Interviewer: What surface does the binder cover?

Designer: A largely helical face, rich in leucine and phenylalanine and bordered by charged residues, on a DNA polymerase III delta N-terminal domain-containing protein from an unclassified member of the Microgenomates group.

Interviewer: The target sequence is: MTNFLFHGEDQVGSRQFLIEQLDLARKSSQEIRSLDGSKLTARDLESTLATTNLFASETIVIENLFSRLKSKDKESCLKLIYAYSGPKQLCLWEPKEIAKTPLAKLNSSWKITLAKLPTQLFTFLDSLYPGNLSRALTLFHQLLSSFLCSRAS

The starting minibinder, 68 residues long, is: MSLEEIIEVILEEFIKFFKKYSKGDKSSYDFFSDMFKQIEKQAEKRNPELSKLFKESLKEFKKFAKNQ

Predicted complex (target, then binder):
Amino acid sequence: MTNFLFHGEDQVGSRQFLIEQLDLARKSSQEIRSLDGSKLTARDLESTLATTNLFASETIVIENLFSRLKSKDKESCLKLIYAYSGPKQLCLWEPKEIAKTPLAKLNSSWKITLAKLPTQLFTFLDSLYPGNLSRALTLFHQLLSSFLCSRAS
Amino acid sequence: MSLEEIIEVILEEFIKFFKKYSKGDKSSYDFFSDMFKQIEKQAEKRNPELSKLFKESLKEFKKFAKNQ
């Protein structure tokens, strides 16, 4: 069983990676359950991970867990995640890039995907000054094309 | 052409892009809205004038897309 973590500053890209994984889970007849990791208690997480669904396999989506404010609940939830070896597939989504140190504690069942902002975005923004319409438009179309390629993959 | 006028043309091009690739559903609206929001967010890190112009453009895009 492979667990997934999608993170990075390209939230459009990381969201698309998550959507693609969830589409695969639905094609495999899995139920999708979403948890708000910013408010999650260790008790609720432990119960969710341990509860058996007799009718369907489950994929559990947890958002904002690594990114939430420091707290005992955050620490306890992360300990559960680091130790997790159960039958449910976990998909974590984070709104920003997570440092390597906390990610390194994840075991080999995790596939970690970093969504970097496309370089075309910065090139486009740098082209925005008076008198530069033609270049700005060319770069904007290149940027839009990069977003479409991200969605299609 | 002024920076403001350039951003107005950028918005017009984005609306054309939205019209071409949107399926007219909430998923498409959210995708295109999030895409433009991401551009505005990175513009904010550049300077306040760009941030202001893109925020106004995002507001205009959302008004247009809501009426589709």
């Amino acid at each position: 069983m492979t667990n997934f973590l999608f993170h990075g500053e390209d939230q459009v890209g990381s969201r698309q990676f998550l959507i693609e994984q969830l589409d695969l889970a639905r094609k495999s007849s899995q139920e999708i359950r979403s948890l708000d990791g910013s408010k999650l208690t260790a008790r609720d997480l432990e119960s969710t991970l341990a509860t058996t669904n007799l009718f369907a396999s489950e994929t559990i989506v947890i958002e904002n867990l690594f990114s939430r404010l420091k707290s005992k609940d955050k620490e306890s939830c992360l300990k559960l995640i680091y130790a997790y070896s159960g039958p449910k597939q976990l998909c974590l989504w984070e709104p920003k890039e997570i440092a390597k140190t906390p990610l390194a504690k994840l075991n080999s069942s995790w596939k970690i995907t970093l969504a970097k902002l496309p370089t075309q975005l910065f090139t486009f923004l740098d082209s925005l000054y008076p008198g530069n319409l033609s270049r700005a438009l060319t770069l904007f179309h290149q940027l839009l094309s990069s977003f479409l390629c991200s969605r299609a993959s | 052409m002024s920076l403001e006028e350039i951003i107005e043309v950028i918005l017009e091009e984005f609306i054309k892009f939205f019209k071409k690739y949107s399926k007219g559903d909430k998923s498409s609206y959210d995708f295109f809205s999030d895409m433009f929001k991401q551009i505005e967010k990175q513009a904010e890190k550049r300077n306040p004038e760009l941030s202001k112009l893109f925020k106004e453009s995002l507001k205009e895009f959302k008004k247009f897309a809501k009426n589709q």

How do they meet?

Designer: Binder helix 1 runs along the target from Leu128 to Leu148, helix 2 covers target Val12, Leu117 and Leu121, and helix 3 meets target Phe124 and Leu128. Every structure, gain and loss here is a computational estimate, not a measurement.

Interviewer: Each trial modifies the incumbent, the best design so far. What does L50D do?

Designer: It is predicted to weaken binding. In helix 3, Leu50 rests against target Leu128, which aspartate hardly reaches, and binder Ile7 loses that contact too. A charge probably suits this nonpolar spot poorly.

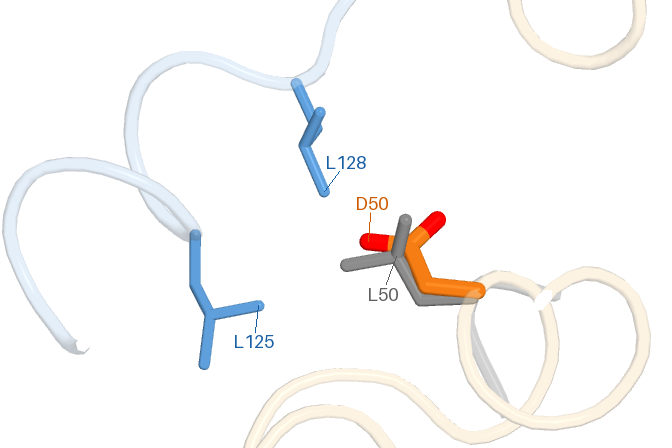
L50D beside target Leu125 and Leu128, with the old side chain gray, the new one orange and target residues blue. Throughout, dashed lines are the polar contacts of just the one model drawn; the text goes by what most predictions agree on, which may be fewer bonds.

Interviewer: What about E13F, F31T and Q42Y?

Designer: They score far below the incumbent. Phe13 trades a hydrogen bond to target His141 for wider packing, and Thr31 loses target Val12 and Gln16. Tyr42 hydrogen-bonds to target Asp10, while binder Gln38 loses its bonds there. The gains apparently cannot cover the losses.

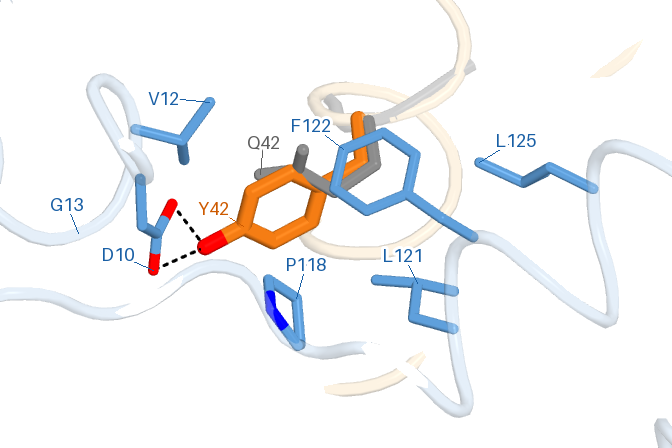
Q42Y near target Asp10, Leu121 and Phe122, with the old binder laid onto the new pose.

Interviewer: And L3K, E13R and F17R?

Designer: These are predicted to impair binding. The binder adopts a different pose, with Arg17 forming a salt bridge to target Asp126, whereas Phe17 covers target Leu144 and Leu148. Positive charges along helix 1 may be incompatible with its original hydrophobic seat.

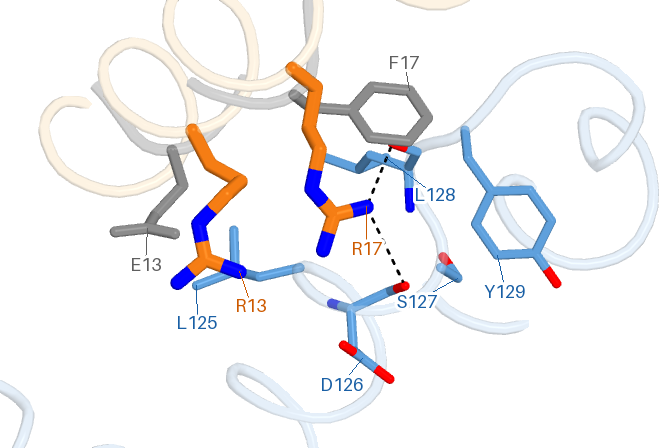
F17R and E13R near target Leu125, Asp126 and Leu128, with the old binder laid onto the new pose.

Interviewer: How do V9N, F31Q and A43I fare?

Designer: They are far inferior by the score, and no reliable pose emerges. Val9 normally touches target Leu133 and Leu137, and Phe31 target Val12, so making both polar plausibly costs hydrophobic contact.

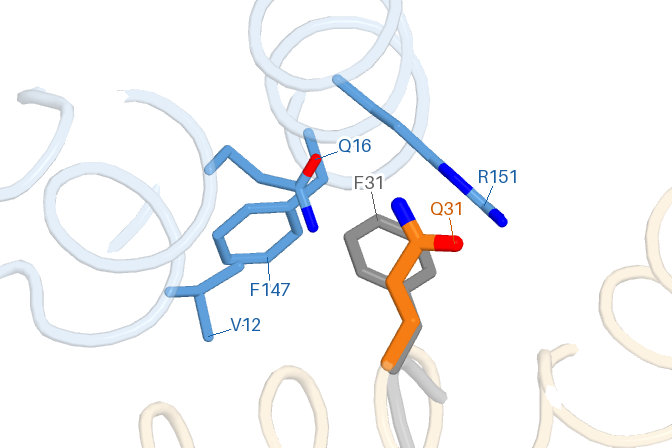
F31Q near target Val12, Gln16 and Arg151, with the variant laid onto the earlier pose.

Interviewer: What happens with F14M, F31Y and R46F?

Designer: The variant scores below the incumbent. Met14 keeps target Phe140 and Leu144, and Tyr31 loses target Gln16 but hydrogen-bonds to the backbone of target Phe147. Phe46 replaces a salt bridge to target Asp126 with packing, possibly a poor exchange.

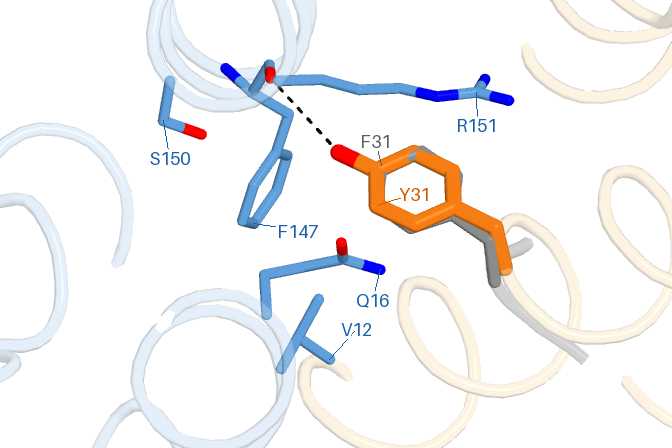
F31Y among target Val12, Phe147 and Arg151.

Interviewer: And I10Y, F31E and R46F?

Designer: They are predicted to weaken binding greatly. Ile10 lies against target Phe124 and Phe140, where a hydroxyl might be hard to bury, but the variant's placement is too uncertain to blame any one mutation.

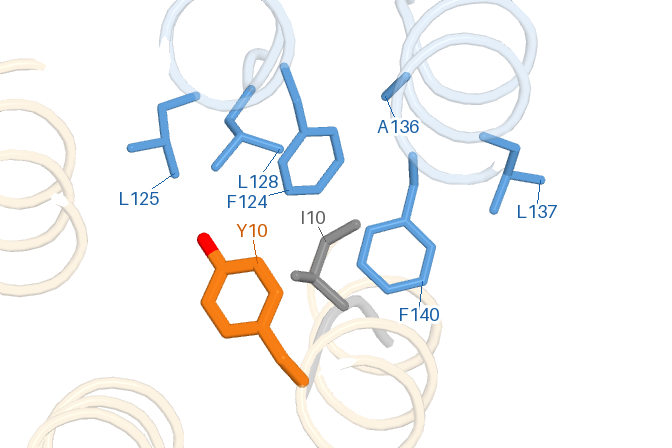
I10Y near target Phe124, Leu128 and Phe140.

Interviewer: What about I10F?

Designer: It is predicted to strengthen binding and becomes the incumbent. Phe10 keeps target Phe124 and Phe140 and adds Leu128, Ala136 and Leu137, suggesting that the ring fills a hydrophobic hollow more completely. Elsewhere, binder Ser28 and the backbone of Tyr21 gain hydrogen bonds to target Arg151, while some contacts near the binder's N-terminus disappear.

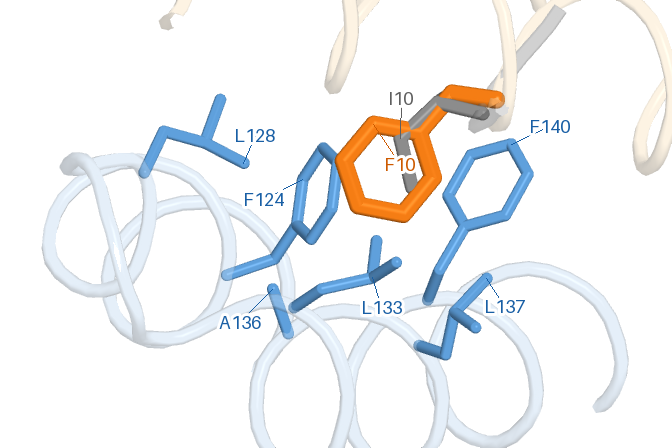
I10F among target Phe124, Leu128, Ala136, Leu137 and Phe140.

Interviewer: How about I6M, F17L and Q42Y?

Designer: That trial scores far below the new incumbent. Met6 spreads over the target loop around Pro130, Leu17 keeps target Leu144 and Leu148, and Tyr42 adds target Phe122. These local contacts don't explain the drop, though the hydrogen bonds to target Arg151 vanish.

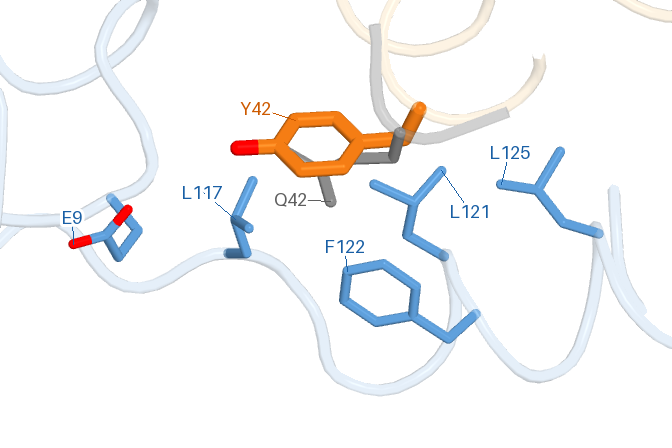
Q42Y beside target Leu117, Leu121 and Phe122.

Interviewer: What does Y21E do?

Designer: It is predicted to impair binding. Glu21, in helix 1, still meets target Leu148, but its backbone no longer bonds to target Arg151. Glutamate may also cover the leucine less well than a ring does.

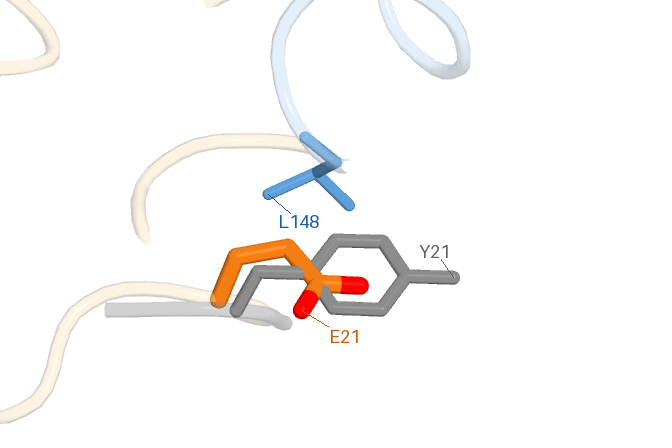
Y21E next to target Leu148.

Interviewer: And V9M, Y21L and A43I?

Designer: They score far below the incumbent, with no dependable pose to explain why. Larger side chains might crowd target Leu133 and Leu137 at position 9, or target Leu125 at position 43.

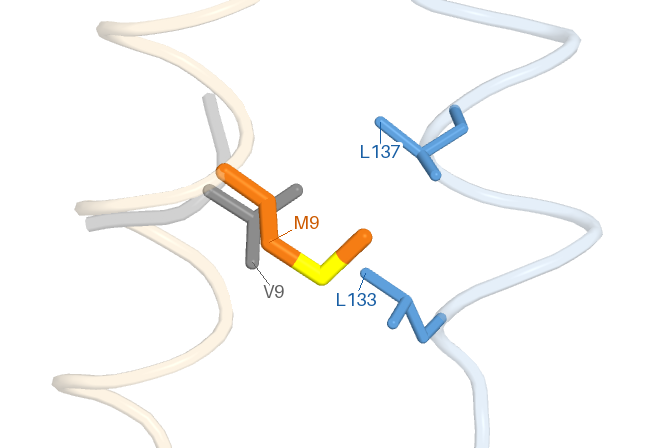
V9M beside target Leu133 and Leu137.

Interviewer: What about D34N, I39V and K45R?

Designer: By the score, they are far inferior. Positions 34 and 45 have little or no target contact either way. The shorter Val39 keeps target Leu121 but loses Leu143 and Phe147, which may loosen helix 2. The bonds to target Arg151 also go.

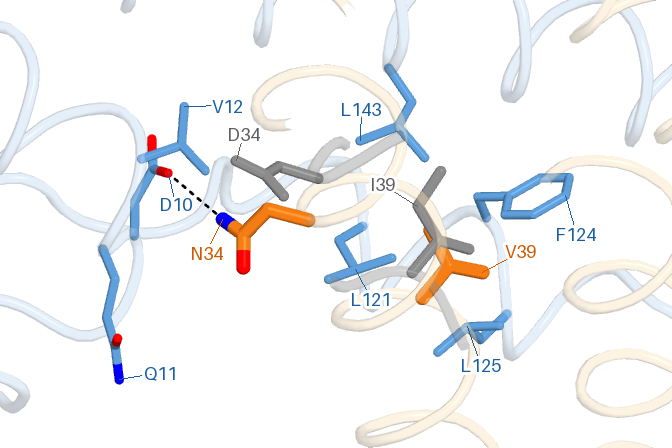
I39V and D34N near target Val12, Leu121 and Leu143.

Interviewer: How do Y21H, S27E and R46N do?

Designer: They are predicted to impair binding severely. Asn46 gives up the salt bridge to target Asp126 and most packing against target Phe122 and Leu125, so arginine's length and charge may both matter. His21 retains target Leu148 but loses the bond to Arg151, and Glu27 finds no lasting partner.

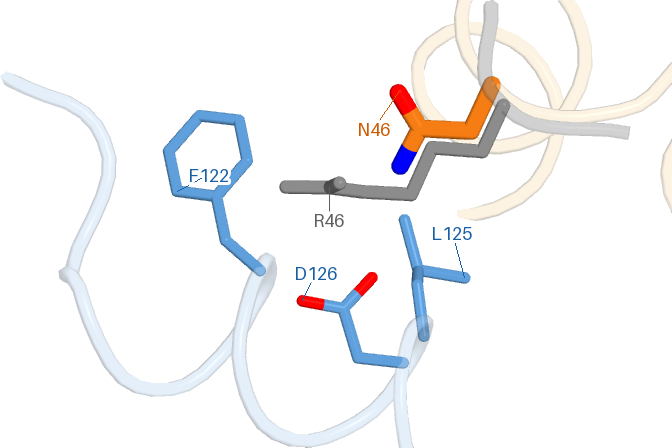
R46N beside target Phe122, Leu125 and Asp126.

Interviewer: And F10Q, Q42G and L50Y?

Designer: The combination scores far below the incumbent and cannot be placed with confidence. Glutamine presumably suits the hollow around Phe10 poorly, and glycine may destabilize helix 2, but the effects cannot be separated.

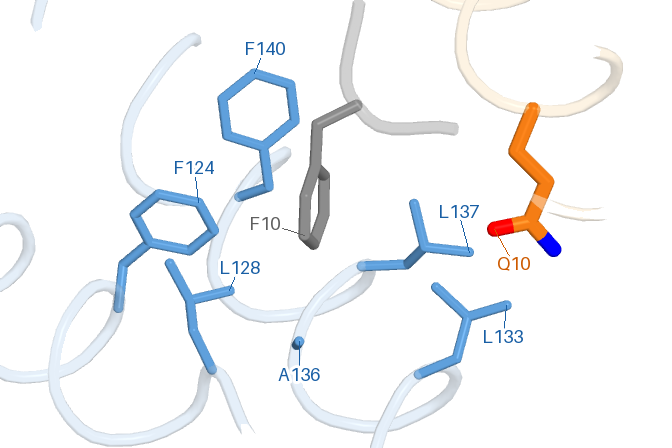
F10Q near target Phe124, Leu137 and Phe140, with the variant laid onto the earlier pose.

Interviewer: What about D25Y, F32D and F54W?

Designer: They are predicted to weaken binding sharply, again without a trustworthy pose. Tryptophan may be too bulky where Phe54 meets target Phe124 and Leu128. Phe32 only grazes the target, so its replacement might instead disturb the binder's fold.

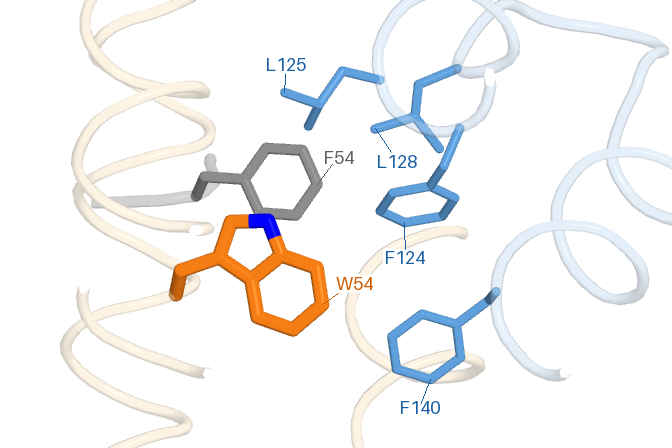
F54W near target Phe124, Leu128 and Phe140.

Interviewer: And Y21E, S27R and Q38L?

Designer: Together they score above the incumbent, and all are carried forward. Arg27 forms a salt bridge with target Asp23, despite the nearby positive charge of target Arg26. Leu38 gives up hydrogen bonds and lies against target Asp10, Val12, Leu117 and Phe147. Glu21 here keeps its backbone bond to target Arg151. Since Y21E alone is unfavorable, the helix 2 mutations probably supply the gain, though neither is isolated.

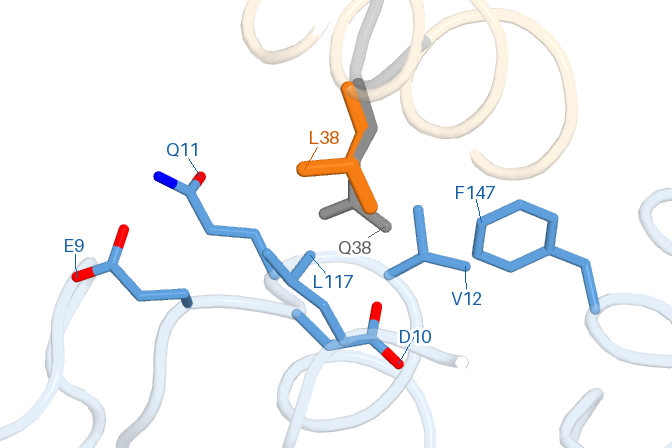
Q38L among target Asp10, Val12, Leu117 and Phe147.

Interviewer: What happens with L3V, F14L and F32M?

Designer: The result is far inferior by the score. Val3 gains target Tyr129 and Pro130, but Leu14 loses target Leu144 and scarcely reaches Phe140, suggesting that it lacks the necessary reach. Met32 makes no steady contact, and binder Glu21 lets go of target Leu148 and Arg151.

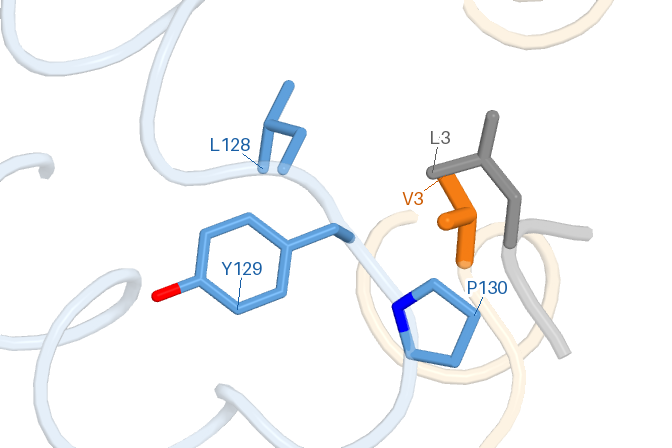
L3V beside target Leu128, Tyr129 and Pro130.

Interviewer: How about I6M, F17L and S28T?

Designer: They are predicted to improve binding and are kept. Met6 extends beyond target Leu133 to Tyr129, Pro130 and Asn132, while Leu17 preserves contact with target Leu144 and Leu148. Thr28 packs against and hydrogen-bonds to target Arg151, which serine only brushes in the incumbent. Binder Met1 regains a backbone bond to target Gly131, although Glu13 loses its bond to target His141. I6M and F17L also appear in the unfavorable trial with Q42Y, so their companions or the background evidently matter.

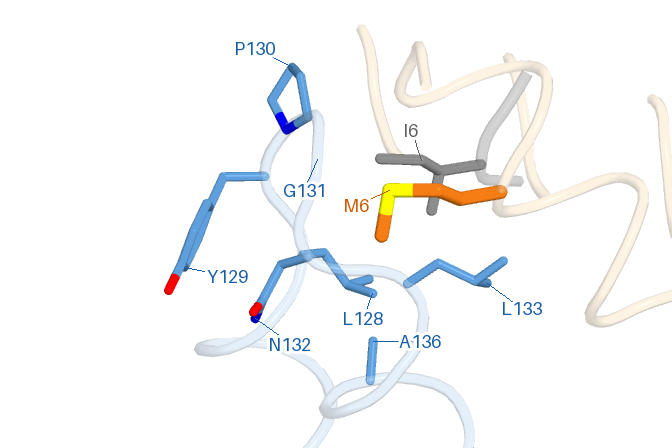
I6M near target Tyr129, Pro130, Asn132 and Leu133.

Interviewer: Which design is best overall?

Designer: The one carrying I6M, I10F, F17L, Y21E, S27R, S28T and Q38L. It scores far above the start, and its predicted interface is confident.

Its sequence is: MSLEEMIEVFLEEFIKLFKKESKGDKRTYDFFSDMFKLIEKQAEKRNPELSKLFKESLKEFKKFAKNQ

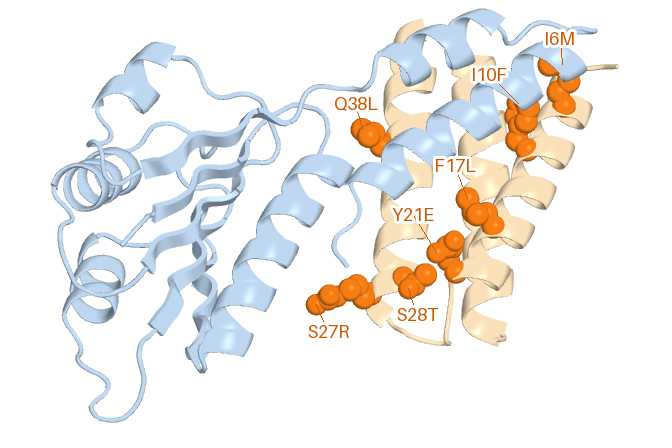
The whole final complex, with the target pale blue, the binder pale orange and side chains that differ from the start as orange spheres.

Interviewer: What does this target want from a binder?

Designer: The predictions favor a well-filled hydrophobic center. The clearest evidence is for phenylalanine at binder position 10, against target Phe124 and Phe140, and leucine over aspartate at 50. Combined mutations suggest keeping Phe14, Phe31 and Ile39, with methionine at 6 reaching the target loop and leucine serving at 17 and 38. At the rim, they favor arginines at 27 and 46 facing target Asp23 and Asp126, and a small hydroxyl-bearing side chain at 28 for target Arg151.

They argue against putting charged or polar residues on the hydrophobic face, or shortening the side chains that reach into it. Q42Y and A43I also warrant caution: each appears only in large predicted losses, though never alone.